Side-chain swaps in a nanobody against peptidase inhibitor I78

The target was peptidase inhibitor I78 from Erythrobacteraceae, possibly just one domain of it: MASTAGNGADRAEAVPPPSNAMVCDAAPAQSFAGRGADQAVGDAILKASGARSLRWGPPNSAWTMDYREDRVNVRYDAQMIITDITCG

The starting binder was a nanobody (VHH): QVQLVETGGGSVQAGDSLTLSCAASERISSLLSIGWYRQVPGKEREPVAALVIFFNEANYADSVEGRFTISRDNAKNTMYLRMSSLKPEDTAVYYCAANRKDSYGELYDYWGQGTQVTVSS

Predicted complex (target, then binder):
Amino acid sequence: MASTAGNGADRAEAVPPPSNAMVCDAAPAQSFAGRGADQAVGDAILKASGARSLRWGPPNSAWTMDYREDRVNVRYDAQMIITDITCG
Amino acid sequence: QVQLVETGGGSVQAGDSLTLSCAASERISSLLSIGWYRQVPGKEREPVAALVIFFNEANYADSVEGRFTISRDNAKNTMYLRMSSLKPEDTAVYYCAANRKDSYGELYDYWGQGTQVTVSS
Repeated sequence: MASTAGNGADRAEAVPPPSNAMVCDAAPAQSFAGRGADQAVGDAILKASGARSLRWGPPNSAWTMDYREDRVNVRYDAQMIITDITCG
Repeated sequence: QVQLVETGGGSVQAGDSLTLSCAASERISSLLSIGWYRQVPGKEREPVAALVIFFNEANYADSVEGRFTISRDNAKNTMYLRMSSLKPEDTAVYYCAANRKDSYGELYDYWGQGTQVTVSS
């Protein structure tokens, strides 16, 4: 088993992943939901999720339909309040 | 109401570059996001690139990342999609789109009429 997540349940897919796999986990970042969207909060979300990149989702905008395991997606509403934090 | 007009489409050869323009009737700085989408007949419209105005952050579909660049010129109220290393698979009608918030906080989507890009092998 590679050095990535290993509590008897990981990947099935992402095994010996490369030595620097930055797999997004949105759970540690959920406390940021409800916060104002700004760059500092975005940086904190990126760090908490372990993702390589962050994608902002303004209200009612369409994203690509691709999936990236190393990206955290952060949507916000018209009042600039973070509403959704997800991986993909 | 935001009006969007695409120009710059055309026929080119694989490997060529082409830049699309999208002129907006309002200041680009007042928009929430701008983006480019494309559609091949018989298929669903797919997002290609988006620029989140507040964060000045560009996002791209996997199929075009590294080849396409979205940008804007606020003085001209125009956004651009620079497409390089074009492939026949990039053949599509390209649309620009924008999201705007009105004075009451309601959200609206606006779309251009589209411009054809044809890439021959």

The site centered on the target's strand from Leu54 to Trp56 and the loop after it, including Pro58, Pro59 and Asn60, with Ala37, Asp38, Tyr76, Ala78 and Met80 alongside. The nanobody's CDR2 lay against the strand, CDR1 and CDR3 met the loop, and framework residues reached the target's Ala62 to Arg68 stretch. Numbering runs sequentially along each chain, with no antibody scheme. All structures and outcomes here came from a predictive model, so real binding may differ. Each trial was made on the best design so far, the incumbent, and compared with it.

Trial 1. Leucine in place of Lys101 and isoleucine in place of Leu107, both in CDR3, were together predicted to be neutral. The binder's Leu101 still touched the target's Ala78 but lacked the lysine's hydrogen bond to its backbone, while Ile107 rested on the target's Pro59 and Asn60 as leucine had. Elsewhere, the binder's Tyr37 stopped packing against target Ala62, and its Asp109 lost a hydrogen bond to target Asn60. These contacts seemed dispensable in this combination, and the starting design remained the incumbent.

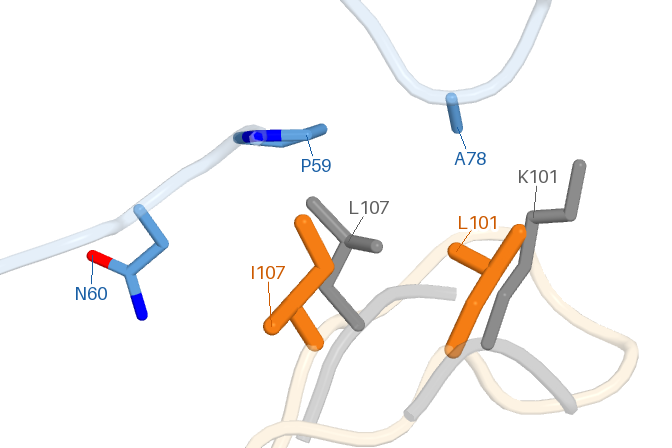
Leu101 and Ile107 near the target's Pro59, Asn60 and Ala78, with old side chains gray, new ones orange and target residues blue. The close-ups each come from a single predicted structure, whose polar contacts are dashed; a bond that most other predictions lack is treated as absent in the text.

Trial 2. Isoleucine in place of Leu32 in CDR1, with glycine in place of Asn59 in CDR2, was strongly disfavored by the calculation. The binder's Leu32 had leaned on target Pro59, and its Asn59 on target Arg55, but the variant could not be placed reliably. Glycine removes a side chain and loosens the backbone, which made it the likelier culprit, though the swaps were not separated.

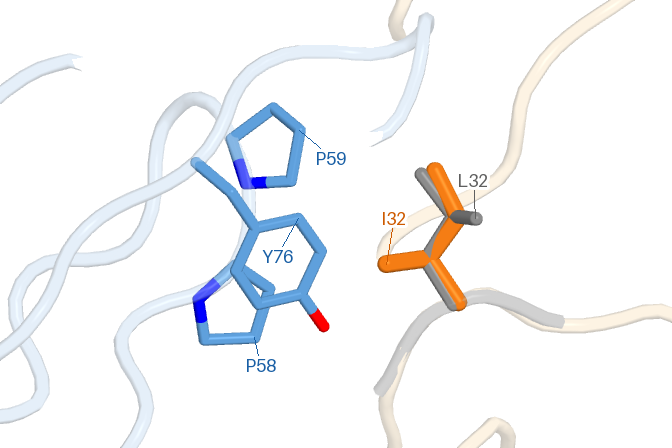
Isoleucine in place of Leu32, with the target's Pro58, Pro59 and Tyr76.

Trial 3. Tyrosine in place of Phe55 was predicted to weaken binding greatly. This CDR2 phenylalanine had nestled among the target's Ala37, Asp38, Trp56 and Tyr76, and with tyrosine the model found no dependable arrangement. The only addition was a hydroxyl, so the pocket may have lacked either room or a hydrogen-bonding partner for it.

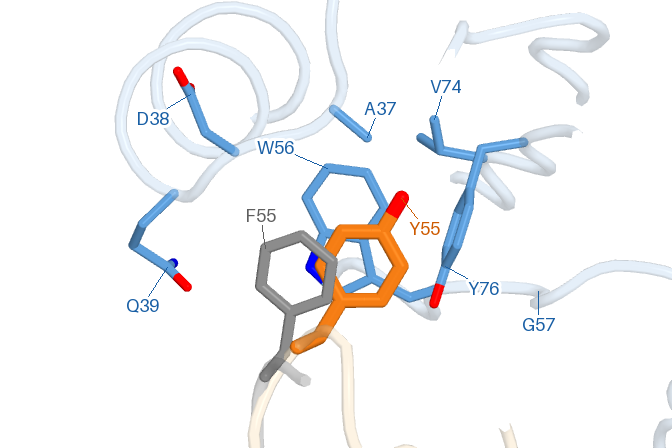
Tyrosine in place of Phe55, overlaid on the earlier design's pose, among the target's Ala37, Asp38, Trp56 and Tyr76.

Trial 4. With aspartate in place of Asn59, the design was plainly inferior by the score. The asparagine had lain against the target's Arg55, so a negative charge might have looked attractive, yet no trustworthy complex emerged. The contacts did not explain this, although aspartate does give up the amide's hydrogen-bond donor and is costlier to shield from water.

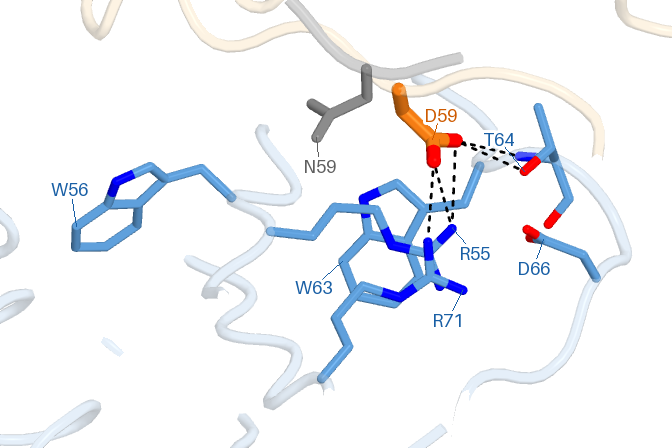
Aspartate in place of Asn59, near the target's Arg55, Trp56, Trp63 and Asp66.

Trial 5. Methionine in place of Phe54 plus tyrosine in place of Phe55 was predicted to be highly deleterious. The binder's Phe54 had covered the target's Met80, next to the pocket holding its Phe55, and the variant's position was left uncertain. Tyrosine alone had already cost a great deal, so little could be learned about methionine, except that it brought no rescue.

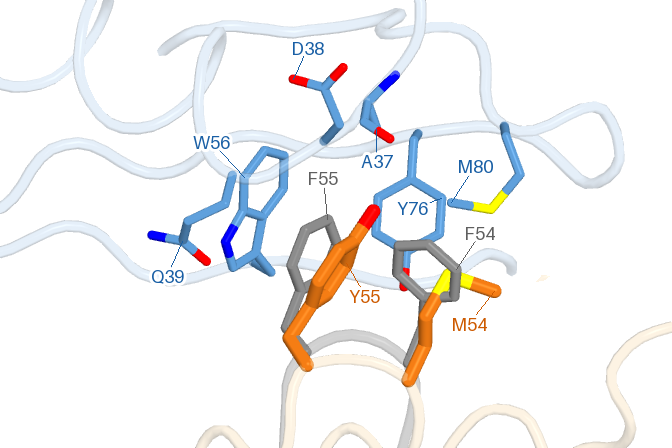
Met54 and Tyr55, overlaid on the earlier design's pose, beside the target's Ala37, Trp56, Tyr76 and Met80.

Trial 6. Glutamine in place of Glu57 was predicted to boost binding substantially. At this CDR2 position, glutamate had touched the target's Trp56 and hydrogen-bonded to its backbone, whereas glutamine bonded to the backbone of both Leu54 and Trp56 on the target. An amide can donate as well as accept hydrogen bonds, which probably suited the exposed strand edge better than a charged carboxylate. The gain came despite the loss of packing by the binder's Tyr37 against target Ala62 and its Val52 against target Trp56, and of its Asp109 bond to target Asn60. This variant became the incumbent.

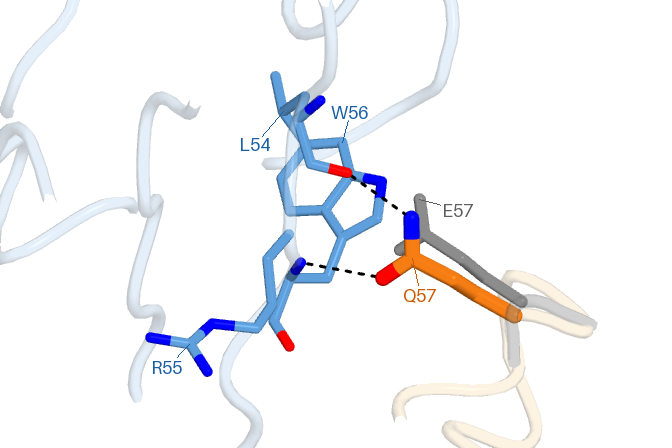
Glutamine in place of Glu57, alongside the target's Leu54, Arg55 and Trp56.

Trial 7. Glycine in place of Leu32, combined with leucine in place of Asn59, proved far inferior by the score. The swaps removed the side chain that had met target Pro59 and put a hydrophobic one beside target Arg55. No credible binding mode remained, and either could have been responsible. Every variant so far that replaced the binder's Asn59 had fared worse.

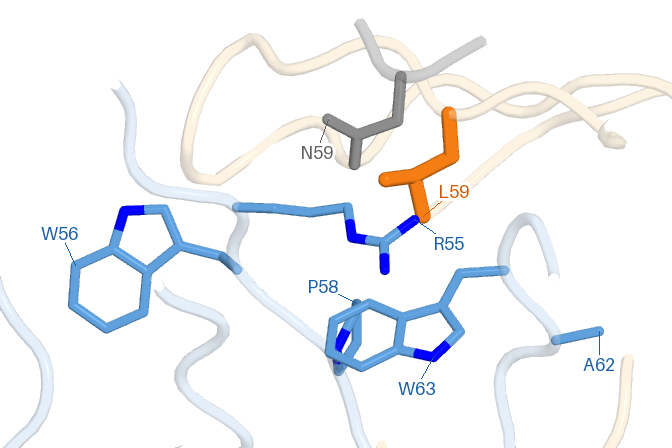
Leucine in place of Asn59, with the target's Arg55, Trp56, Pro58 and Trp63.

Trial 8. Isoleucine in place of Leu32 and asparagine in place of Asp109 were jointly predicted to strengthen binding by a clear margin. Where leucine had reached only the target's Pro59, isoleucine met both Pro58 and Pro59. The binder's residue 109, in CDR3, only grazed target Asn60 before and after, while its Asn99 picked up a hydrogen bond to the backbone of that residue. A better fit against the proline rings was a plausible cause, but removing the charge could also have helped. Both swaps passed into the new incumbent, and the result pointed further toward glycine as the trouble in trial 2.

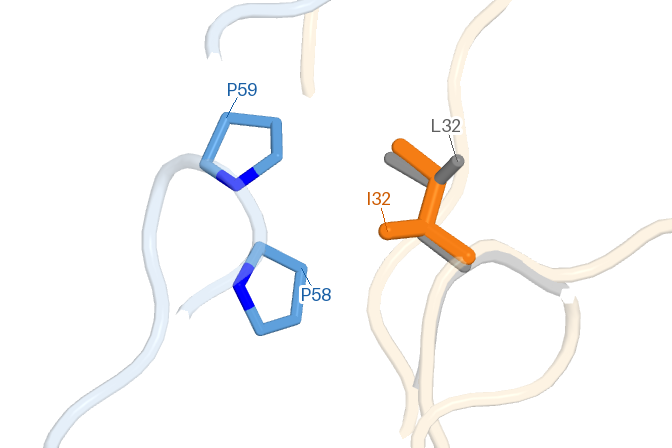
Isoleucine in place of Leu32, next to the target's Pro58 and Pro59.

Trial 9. Arginine in place of Lys101, with glutamine in place of Gly105, was clearly disfavored by the calculation. Arginine kept the hydrogen bond to the backbone of target Ala78, and glutamine merely brushed the target's Ala78 and Gln79, where glycine had brushed Ala78. So little changed that the contacts offered no explanation, though CDR3 may have needed glycine's flexibility.

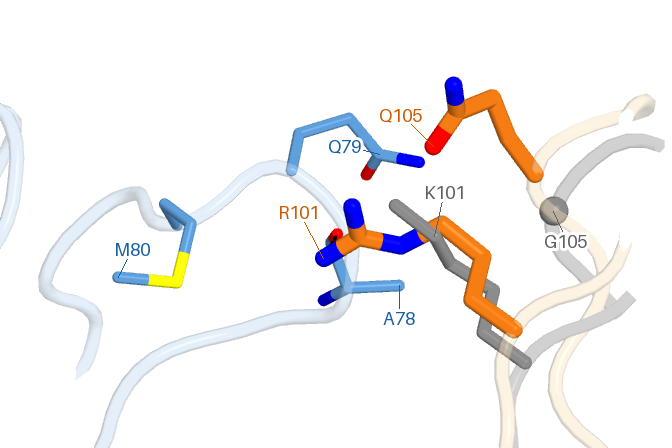
Arg101 and Gln105 near the target's Ala78, Gln79 and Met80.

Trial 10. Glutamate in place of Leu107 was predicted to diminish binding sharply. Leucine had sat against the target's Pro59, Asn60 and Ala78. Glutamate still touched the proline and alanine and even hydrogen-bonded to the asparagine, but the binder's Ile32 lost its contact with target Pro59 and its Asn99 lost the backbone bond to target Asn60. The new bond apparently could not repay the cost of a charge on this largely nonpolar patch, where isoleucine had been tolerated in trial 1.

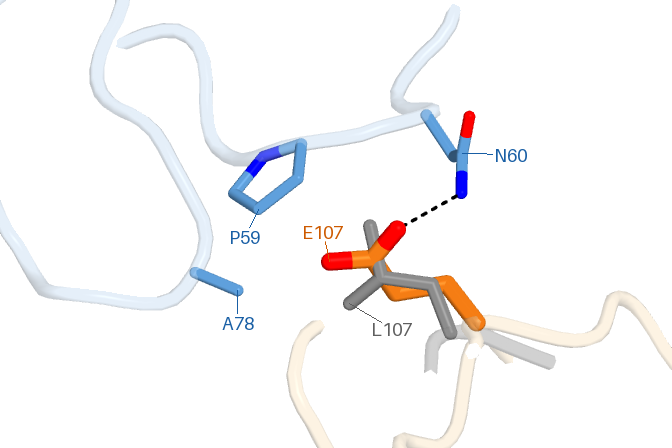
Glutamate in place of Leu107, with the target's Pro59, Asn60 and Ala78.

Trial 11. Leucine in place of Phe54 was predicted to be very deleterious. Leucine still reached the target's Met80, but the binder's neighboring Phe55 lost the contact it had by then made with that methionine. The ring may have offered the sulfur-containing side chain a broader surface while also holding Phe55 in position.

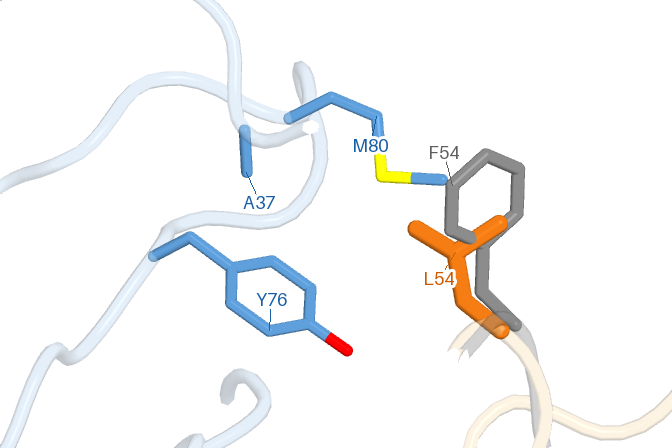
Leucine in place of Phe54, near the target's Ala37, Tyr76 and Met80.

Trial 12. Isoleucine in place of Phe55 left the design much inferior by the score. Phenylalanine had spanned the target's Ala37, Asp38, Trp56, Tyr76 and Met80, and without it the model could not settle on a complex. Being hydrophobic was evidently not enough, since a short, branched side chain presumably could not fill the space of a flat ring.

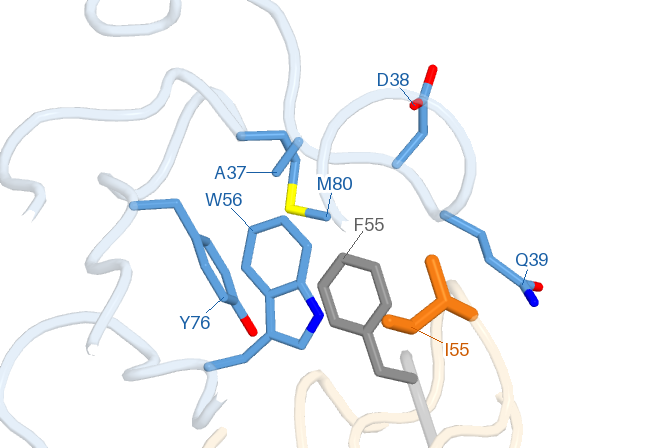
Isoleucine in place of Phe55, among the target's Ala37, Asp38, Trp56, Tyr76 and Met80.

Trial 13. Tyrosine in place of Phe55, now with valine in place of Gly105, was heavily disfavored by the calculation. The glycine had made only slight contact with target Ala78, whereas the phenylalanine had filled its pocket. The docking was again unreliable, as with tyrosine alone, so valine's own effect stayed unknown.

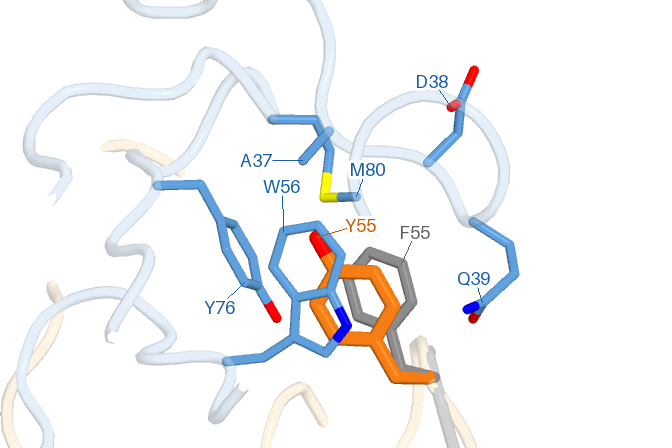
Tyrosine in place of Phe55, overlaid on the earlier design's pose, with the target's Ala37, Trp56, Tyr76 and Met80.

Trial 14. Glycine in place of Ser33 and histidine in place of Gln57 were together predicted to weaken binding severely. The CDR1 serine had only skimmed the target's Pro58 and Ser61, while the glutamine had bonded to the target's backbone at Leu54 and Trp56. No convincing placement was found. Histidine's rigid ring may have been unable to reproduce those bonds, though a looser CDR1 could have contributed.

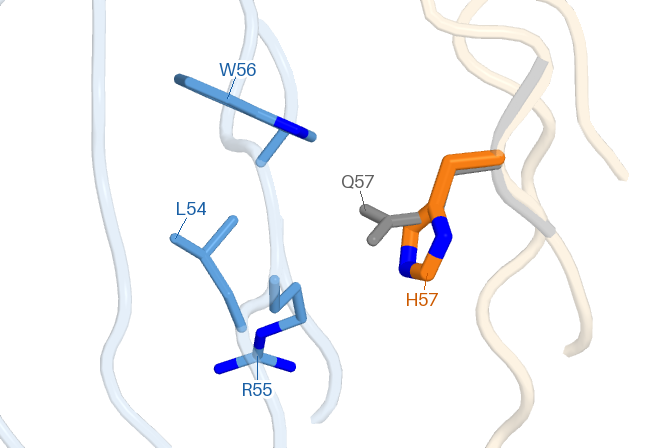
Histidine in place of Gln57, overlaid on the earlier design's pose, beside the target's Leu54, Arg55 and Trp56.

Trial 15. Serine in place of Ile32 was predicted to diminish binding greatly. Isoleucine had covered the target's Pro58 and Pro59, but serine only just reached Pro58. This lone swap suggested that the prolines needed a sizable nonpolar partner, consistent with the poor showing of the glycine variant in trial 7.

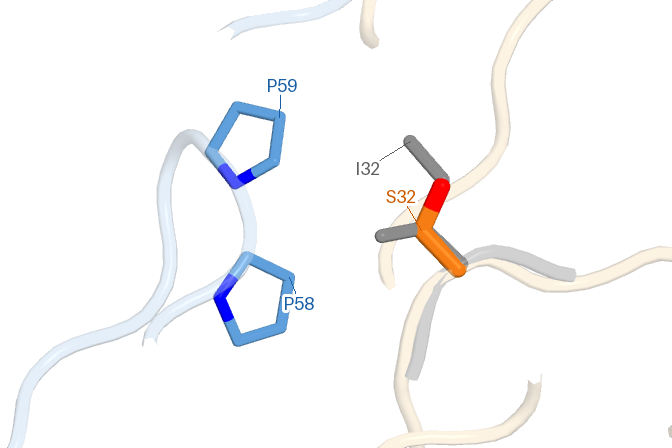
Serine in place of Ile32, next to the target's Pro58 and Pro59.

Trial 16. Threonine in place of Phe55, along with tryptophan in place of Asn99, was far inferior by the score. One swap took the ring out of the target's aromatic pocket, and the other put a bulky side chain where the binder had bonded to the backbone of target Asn60. The complex could not be modelled with confidence, and the blame could not be divided.

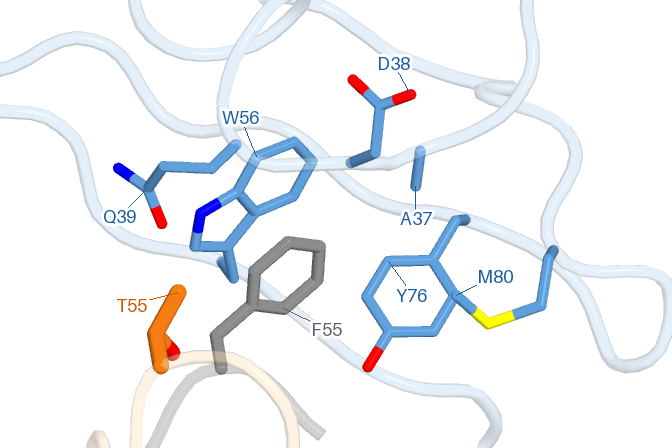
Threonine in place of Phe55, among the target's Ala37, Asp38, Trp56, Tyr76 and Met80.

Trial 17. Proline in place of Phe55 was predicted to be strongly deleterious. Again the model gave no reliable arrangement. Proline probably could not reach across to the target's Trp56 and Tyr76 as phenylalanine had, and its constrained backbone may also have distorted CDR2.

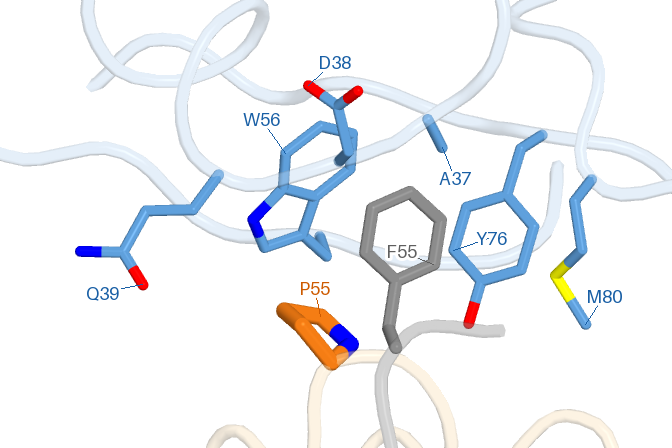
Proline in place of Phe55, with the target's Ala37, Asp38, Trp56, Tyr76 and Met80.

The best design overall came from trial 8 and carried isoleucine in place of Leu32, glutamine in place of Glu57 and asparagine in place of Asp109. It was far superior to the start by the score, although its predicted interface was only moderately confident. Its sequence was: QVQLVETGGGSVQAGDSLTLSCAASERISSLISIGWYRQVPGKEREPVAALVIFFNQANYADSVEGRFTISRDNAKNTMYLRMSSLKPEDTAVYYCAANRKDSYGELYNYWGQGTQVTVSS

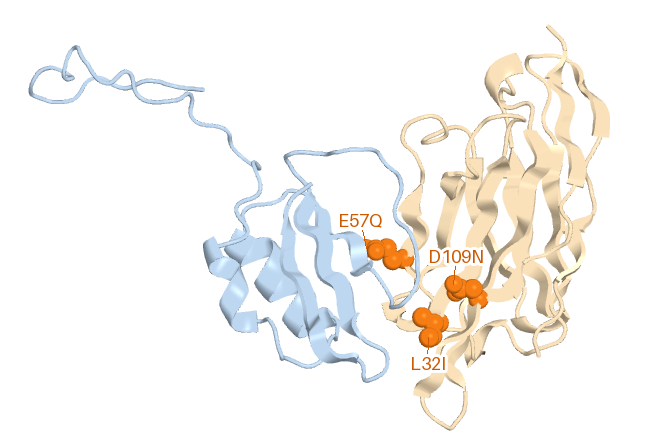
The whole final complex, with the target pale blue, the binder pale orange and side chains that differ from the start as orange spheres.

Against this target, the predictions favored an interface anchored by CDR2. They called for phenylalanine at binder position 55, in the pocket lined by the target's Trp56 and Tyr76, and another at 54 over the target's Met80. Neutral amides were preferred at binder position 57, where glutamine bonded to the target's strand backbone, and at 59, where asparagine lay against target Arg55. Around the target's Pro58 to Asn60 loop, they favored branched hydrophobic side chains at binder positions 32 and 107. The best design also had Asn99 and Lys101 bonding to the target's backbone, Asn109 at the margin, and framework Asp62 and Glu65 forming salt bridges with target Arg68, though none of these was tested alone. The things to avoid, by these predictions, were a hydroxyl on the ring at binder position 55, nonaromatic replacements at 54 or 55, a small polar residue at 32, and negative charge at 57, 59 or 107.